User: How can a small protein cover a largely helical surface where aromatic and aliphatic side chains lie among charged ones? The target is the PCI domain of Schizosaccharomyces pombe THP3 homolog C2A9.11c.

Target sequence: DVGEYNQCQTQLFHLYSFGIPGNTKEFLAYRILYMLFTKNRSEMNSLLANLKEEDKTNAAVTHALEVRSAMATGDYYKFFHLYLVAPNMGGYLMDLFIERERVQAMIMMCKAYRPSLTMEFLANTLAFEEMEDCVNFFRSCNAVYDSKDPNRILMKESTDRFEKCMK

Starting 70-residue minibinder: MTREEEKQEKLDALQEQYDAIEALRAELKEMRKNAKSFKSKAEFRQAIIDWAERLNAYLDAVEAVKERFS

Structure prediction before any mutation:
């Protein structure tokens, strides 16, 4: 049957192409990022235990692992840098949990800085591409503004507000 | 079942999963191109979640096929 022979050759070509590094490792990176979103530690640990050394050389996989590391160590500066440089479609996956990470970062910053930080500094630090989105974020969490400077968020006074926003 | 028949069955099963994975890649590409056509940010967010769940299911299926024929 000539048609079945040709289909077999096509199947071998596709399977051969699928085994070539690149696009498959891209999907592994997306799976890692999604597990960070769902906080599925059990499946993440299983995936990491089964990672091959060749997987770890792929740029997208390396990026996703660095995101995991930055989250685990509370390094929000590195986390937001990694968000801005996410390869391929990784940024869309990170968008699933970016607001959660922004709130967590603000809780840490509200405890570390005094007395206030500018909206521009916060927008840059939290990786907002549009100032409007940044302003909306702080308003949605009921952040406390400096009464004499609407461009500054009061750190100590806003701590409870961001902790409630995390809930 | 002969060795040749086992090899062909494995190839067929892997081909089905490969085709599904390629379709998922195309679907994500289309969602990116049409991101602004979604009714709301929540709808787009849910579409990405649904896509990721299907990707995970197909990747799990690929691993199950490999284990069955290893």
């Amino acid at each position: 049957d000539v048609g079945e022979y040709n289909q077999c050759q096509t199947q071998l070509f596709h399977l051969y192409s699928f085994g070539i590094p690149g696009n498959t490792k891209e999907f592994l990176a997306y799976r890692i990022l999604y597990m960070l979103f769902t906080k599925n530690r059990s499946e993440m640990n299983s995936l990491l235990a089964n990672l091959k050394e060749e997987d770890k050389t792929n740029a997208a996989v390396t990026h996703a692992l660095e995101v995991r590391s930055a989250m685990a160590t509370g390094d929000y500066y590195k986390f937001f840098h990694l968000y801005l440089v996410a390869p391929n479609m990784g940024g869309y996956l990170m968008d699933l949990f970016i607001e959660r990470e922004r709130v967590q970062a603000m809780i840490m910053m509200c405890k570390a800085y005094r007395p206030s930080l500018t909206m521009e500094f916060l927008a840059n630090t939290l990786a907002f591409e549009e100032m409007e989105d940044c302003v909306n974020f702080f308003r949605s969490c009921n952040a406390v503004y400096d009464s004499k400077d609407p461009n500054r968020i009061l750190m100590k006074e806003s701590t409870d507000r961001f902790e409630k926003c995390m809930k | 079942m002969t060795r040749e028949e086992e090899k062909q069955e494995k190839l067929d099963a892997l081909q089905e999963q490969y085709d599904a994975i390629e379709a998922l890649r195309a679907e994500l590409k289309e969602m990116r191109k049409n991101a602004k056509s979604f009714k709301s940010k929540a709808e787009f967010r849910q579409a990405i979640i649904d896509w990721a769940e299907r990707l995970n299911a197909y990747l799990d299926a690929v691993e199950a096929v490999k284990e069955r024929f290893s």

Model: It has to bury the greasy groups while leaving the charges with partners or water. All structures and binding outcomes here are computed predictions, not measurements.

User: What is the expected outcome of changing the binder's leucine 28 to isoleucine, in helix 1?

Model: Binding is predicted to stay about the same, so the start remains the running best. Either isomer rests against target Met89.

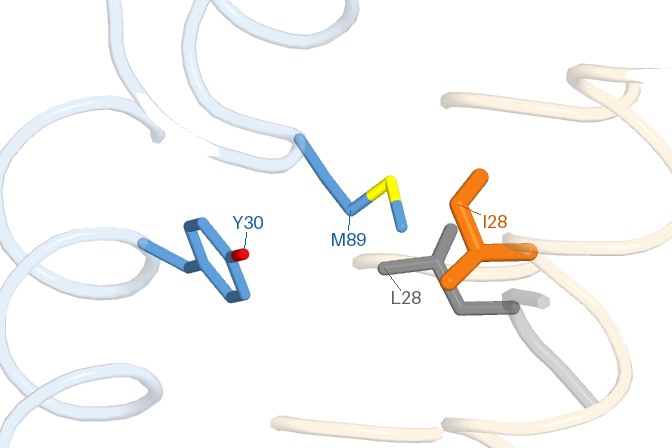
Leucine 28 to isoleucine, with the old side chain gray, the new one orange, and target Tyr30 and Met89 blue. In every panel, a dashed line is a polar contact in that particular model; the text follows the consensus of the predictions, so the two can differ.

User: Is combining arginine 32 to lysine, phenylalanine 44 to leucine and leucine 55 to valine beneficial, detrimental or neutral?

Model: Neutral in the prediction, and none is kept. Lys32 in helix 1 and Leu44 in helix 2 largely let go of target Tyr92, while Val55 retains target Phe27 but loses Tyr30.

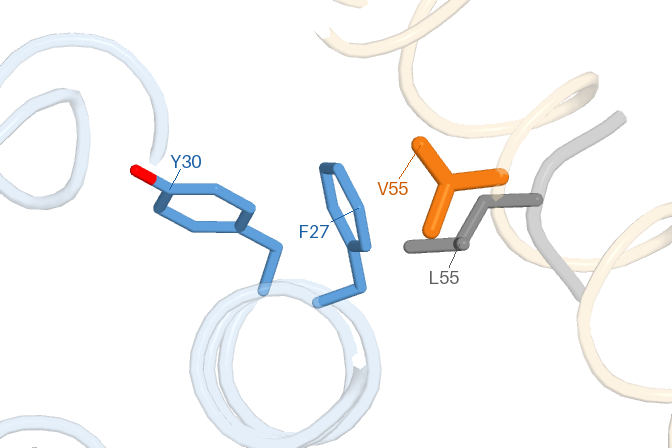
Leucine 55 to valine, with target Phe27 and Tyr30.

User: Is arginine 25 to lysine a gain-of-affinity edit?

Model: No, predicted affinity falls, so arginine stays. From helix 1 it lies against target Asn23 and Phe27; with lysine there is no reliable pose to interpret.

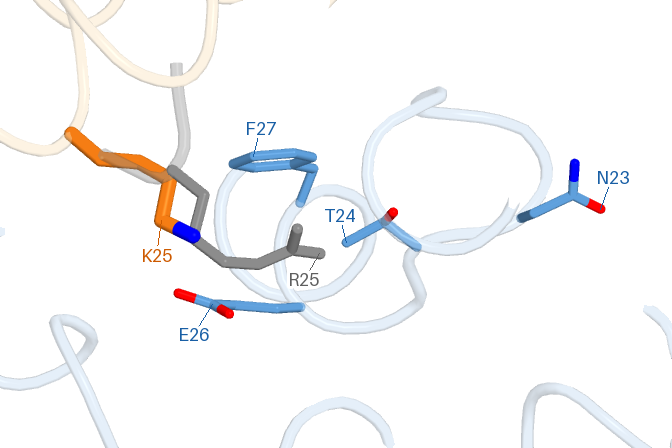
Arginine 25 to lysine, with target Asn23, Thr24, Glu26 and Phe27.

User: What's leucine 55 to valine likely to do alone?

Model: It slightly enhances predicted binding and becomes the running best. The shorter side chain keeps target Phe27 and gives up Tyr30. Binder Ile21 now reaches target Thr24, and binder Arg25 hydrogen-bonds to the target's Asn23 backbone, so the benefit may be indirect.

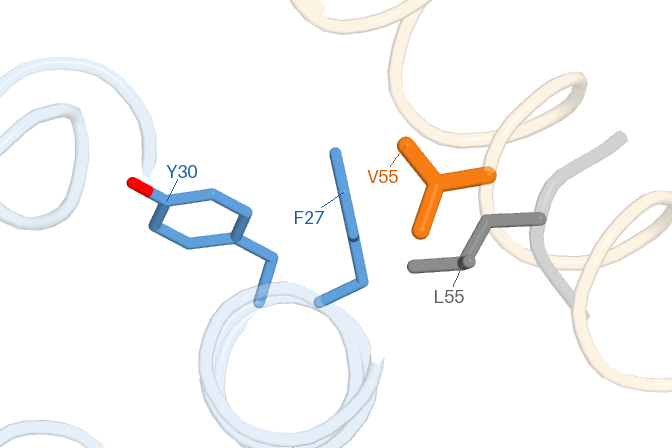
Leucine 55 to valine, beside target Phe27 and Tyr30.

User: Does this design bind better with arginine 25 to lysine?

Model: No, it is predicted to bind far worse, and the edit is dropped. Arg25 has that backbone bond plus a salt bridge to target Glu26. Lysine may struggle to serve both partners here, though its pose is too uncertain to tell.

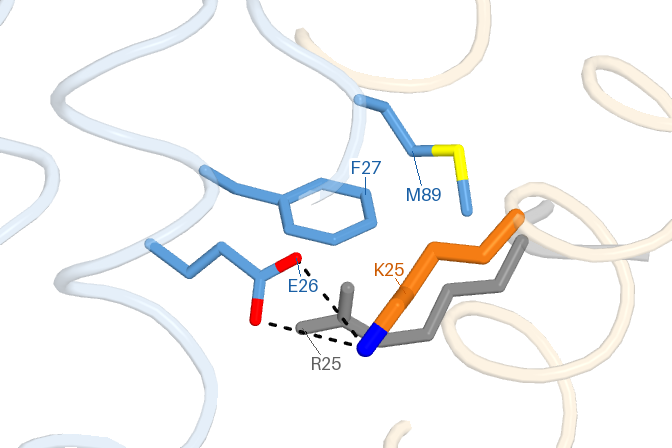
Arginine 25 to lysine near target Glu26, Phe27 and Met89, with the old binder laid onto the new pose.

User: What should I expect from lysine 10 to tyrosine, leucine 11 to histidine and valine 55 to phenylalanine?

Model: Diminished binding is predicted, so the running best stands. Binder Leu11, in helix 1, had nestled against target Gln11, Leu12 and Leu15. The new design has no dependable pose, and no single edit can be blamed.

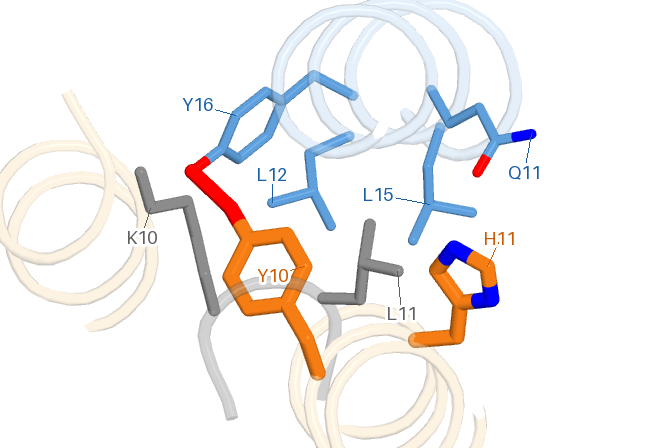
Leucine 11 to histidine and lysine 10 to tyrosine, with target Gln11, Leu12, Leu15 and Tyr16.

User: How would you label leucine 28 to isoleucine now that Val55 is present?

Model: Detrimental, as modelled, so leucine stays. Contact with target Met89 survives, but the recently gained Thr24 contact and Asn23 backbone bond disappear. Branching nearer the backbone may be tolerated in one arrangement and disturb another.

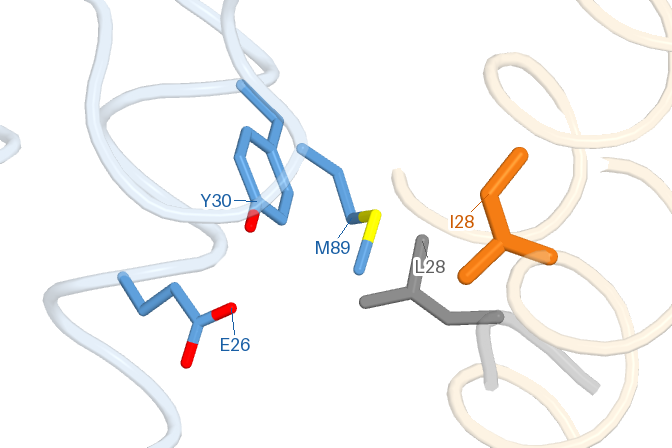
Leucine 28 to isoleucine, with target Glu26, Tyr30 and Met89.

User: Does lysine 10 to tyrosine alone gain affinity?

Model: No, it reduces predicted affinity and is discarded. Lysine grazes target Leu12, whereas tyrosine grazes Ser17. The binder shifts, again losing those links to target Thr24 and Asn23.

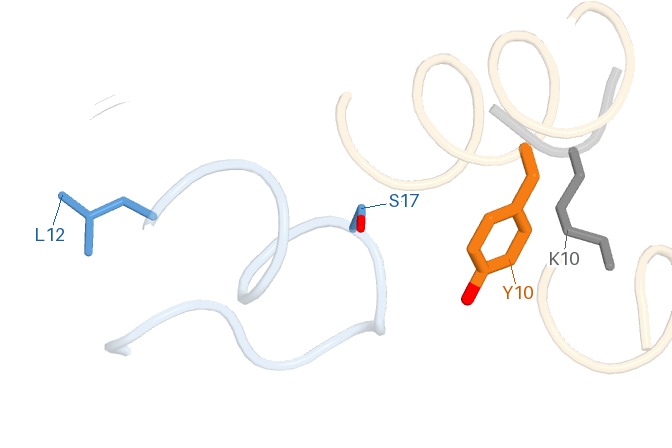
Lysine 10 to tyrosine, with target Leu12 and Ser17.

User: What are isoleucine 21 to leucine, leucine 24 to phenylalanine and arginine 54 to glutamate likely to do?

Model: They greatly enhance predicted binding, and all enter the running best. In helix 1, Leu21 adds target Asn23 to its Thr24 and Phe27 contacts, and Phe24 offers target Phe27 an aromatic partner. Position 54, in helix 2, has no lasting contact either way. Better packing around Phe27 is plausible, but no edit is isolated.

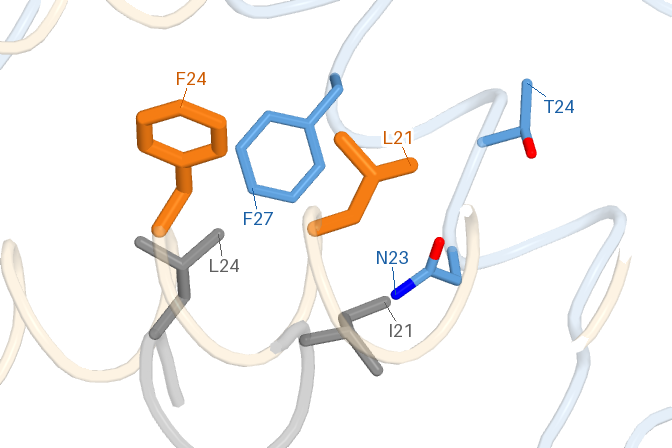
Isoleucine 21 to leucine and leucine 24 to phenylalanine, with target Asn23, Thr24 and Phe27.

User: Is binding better with glutamate 4 to tryptophan, glutamine 15 to isoleucine and tyrosine 18 to leucine?

Model: No, far worse by prediction, so none is kept. Binder Tyr18 had leaned on target Leu15 and Asn23. The pose moves, and none of the three new helix 1 side chains finds a steady partner.

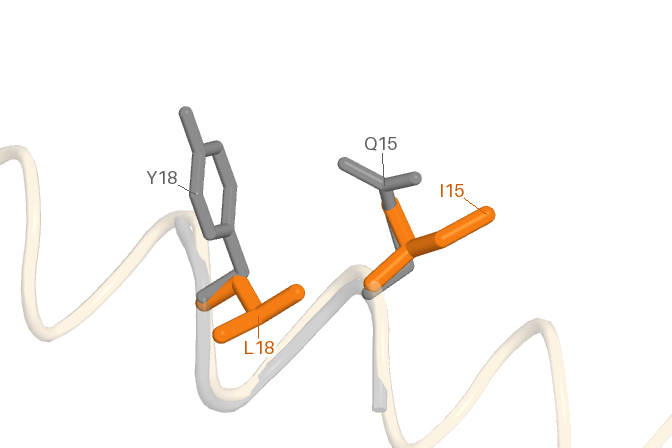
Tyrosine 18 to leucine and glutamine 15 to isoleucine, with the old binder laid onto the new pose.

User: What is expected from arginine 45 to leucine, glutamate 53 to phenylalanine and aspartate 60 to methionine?

Model: Much weaker predicted binding, leaving the running best unchanged. Helix 2 loses hydrogen bonds to the target's Leu96 backbone and Tyr34, plus a salt bridge to its Arg31. Nonpolar side chains cannot replace these, which may explain why the pose shifts.

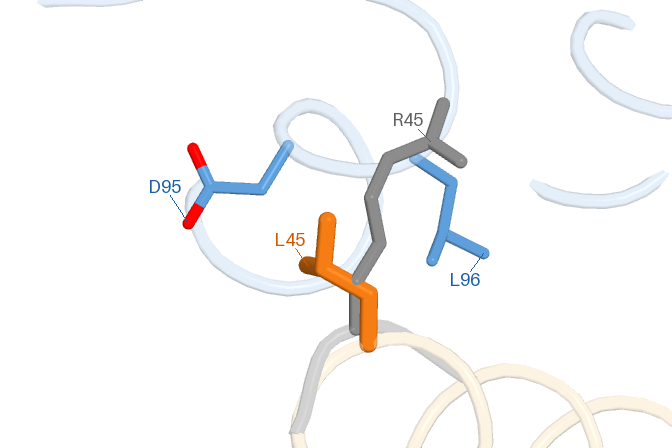
Arginine 45 to leucine near target Asp95 and Leu96, with the old binder laid onto the new pose.

User: Which label fits alanine 23 to glutamate, arginine 25 to lysine, lysine 29 to isoleucine and arginine 32 to lysine?

Model: Detrimental, as computed, so these helix 1 edits are dropped. Contacts with target Glu26, Met89 and Tyr92 persist at the edited positions, offering little explanation. Elsewhere, binder Phe44 loses target Tyr92.

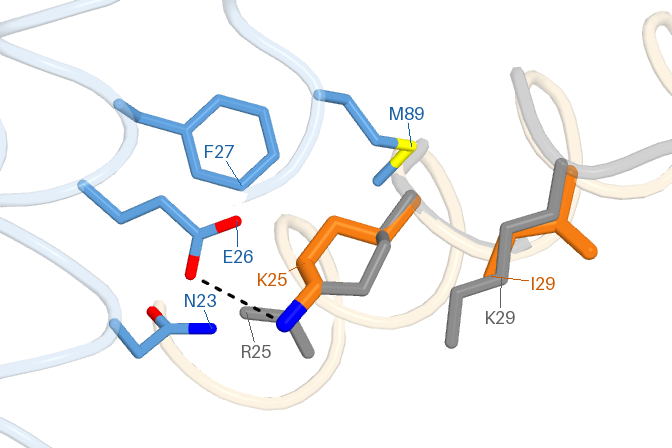
Arginine 25 to lysine and lysine 29 to isoleucine, with target Asn23, Glu26, Phe27 and Met89.

User: Does affinity rise with aspartate 12 to glutamate, arginine 25 to lysine, lysine 29 to isoleucine and tryptophan 51 to phenylalanine?

Model: Yes, predicted affinity improves greatly, making this the running best. In helix 2, Phe51 keeps target Tyr30 and trades Phe27 for Leu93. Lys25 pairs with target Glu26, Ile29 meets target Met89, and Glu12 has no stable partner. The pose shifts, perhaps accommodating Lys25, but the credit belongs to the set.

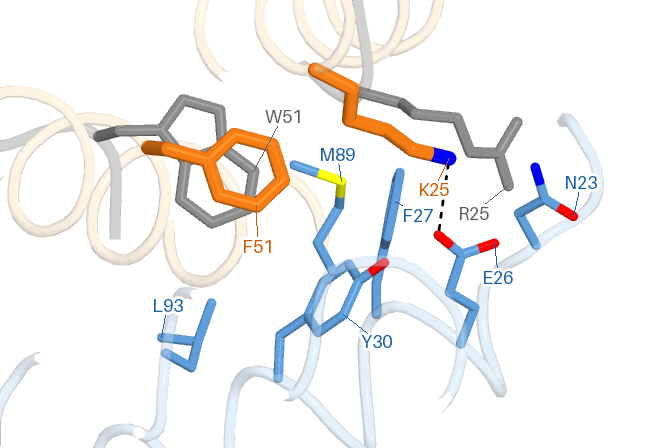
Arginine 25 to lysine and tryptophan 51 to phenylalanine, with target Glu26, Phe27, Tyr30, Met89 and Leu93.

User: What's the likely effect of reverting leucine 21 to isoleucine, lysine 25 to arginine and isoleucine 29 to lysine?

Model: Little change is predicted, and the running best holds. Ile21 still meets target Phe27 and Arg25 bridges to target Glu26, though Lys29 only brushes target Met89. This pose seems to accept either positive residue at 25.

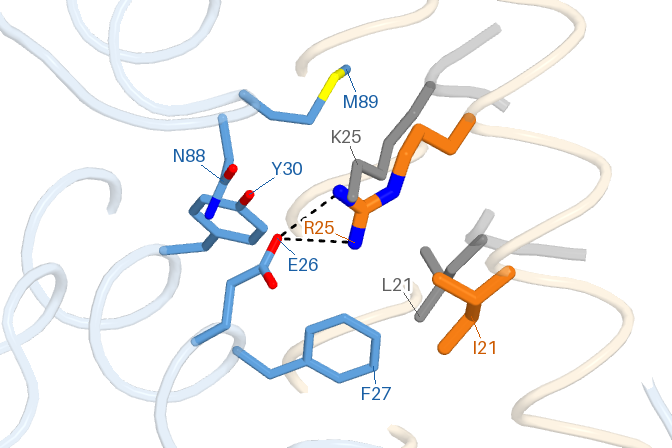
Lysine 25 to arginine and leucine 21 to isoleucine, with target Glu26, Phe27 and Met89.

User: Does it bind better with isoleucine 29 to phenylalanine, isoleucine 49 to tryptophan and asparagine 56 to glutamate?

Model: No, modelled binding is far worse, and none carries forward. In helix 2, Trp49 loses target Leu96. Glu56 forms a salt bridge with target Arg31 but approaches target Glu43. Repulsion and added bulk may both contribute.

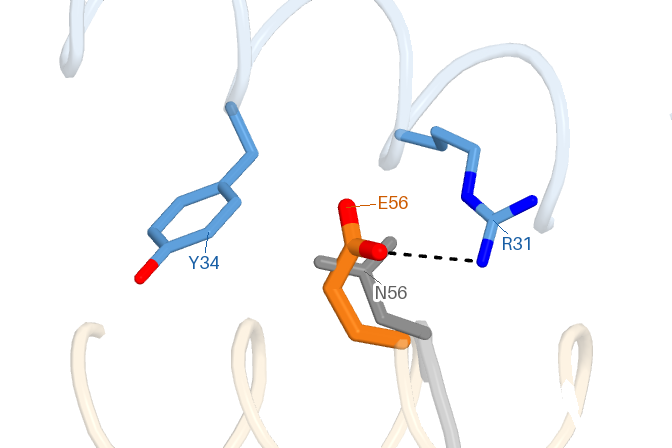
Asparagine 56 to glutamate, with target Arg31 and Tyr34.

User: What outcome is expected for phenylalanine 44 to glutamine, alanine 52 to phenylalanine and asparagine 56 to aspartate?

Model: Predicted binding drops sharply, so these are discarded. Gln44 nearly loses target Tyr92, while Asp56 pairs with target Arg31. Where Ala52 touched only target Tyr34, Phe52 also reaches Tyr30, Met89 and Leu93. Its bulk may displace the binder, whose Tyr18 and Leu21 leave target Phe27.

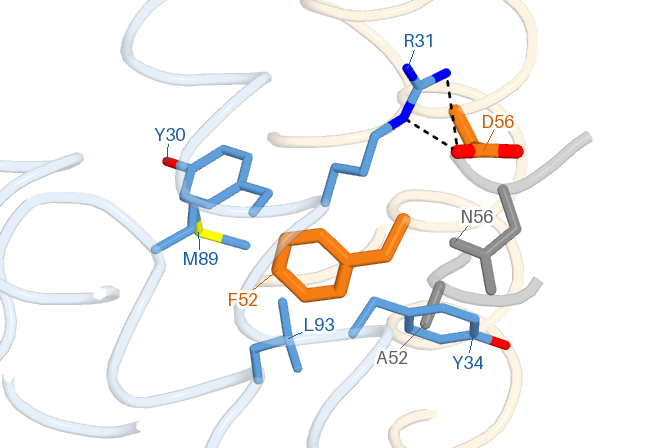
Alanine 52 to phenylalanine and asparagine 56 to aspartate, with target Tyr30, Arg31, Tyr34, Met89 and Leu93.

User: Which design is best overall?

Model: The one combining Glu12, Leu21, Phe24, Lys25, Ile29, Phe51, Glu54 and Val55. It is predicted to bind far better than the start, with a confidently modelled interface.

Its sequence: MTREEEKQEKLEALQEQYDALEAFKAELIEMRKNAKSFKSKAEFRQAIIDFAEEVNAYLDAVEAVKERFS

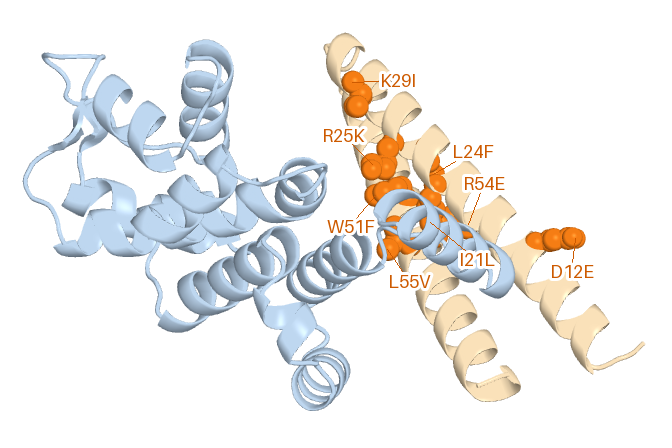
The whole final complex, with the target pale blue, the binder pale orange and side chains that differ from the start as orange spheres.

User: What does this target want from a binder?

Model: The predictions favor a hydrophobic face spanning two helices. Binder Tyr18, Leu21, Val55, Tyr58 and Leu59 surround target Phe27, and binder Phe51 meets target Tyr30 and Leu93. Binder Leu28, Ile29, Phe44, Ile48 and Ile49 cover the target's Met89, Tyr92 and Leu96 patch.

They also favor matched polar groups: a positive residue at 25 for target Glu26, Arg45 for the target's Leu96 backbone, Glu53 for target Tyr34, and Asn56 and Asp60 for target Arg31.

They argue against making positions 45, 53 and 60 greasy, putting large rings at 49 or 52, placing an acid at 56 or removing the ring at 18, although each warning comes from grouped edits. Even conservative swaps at 25 and 28 depend on the surrounding design.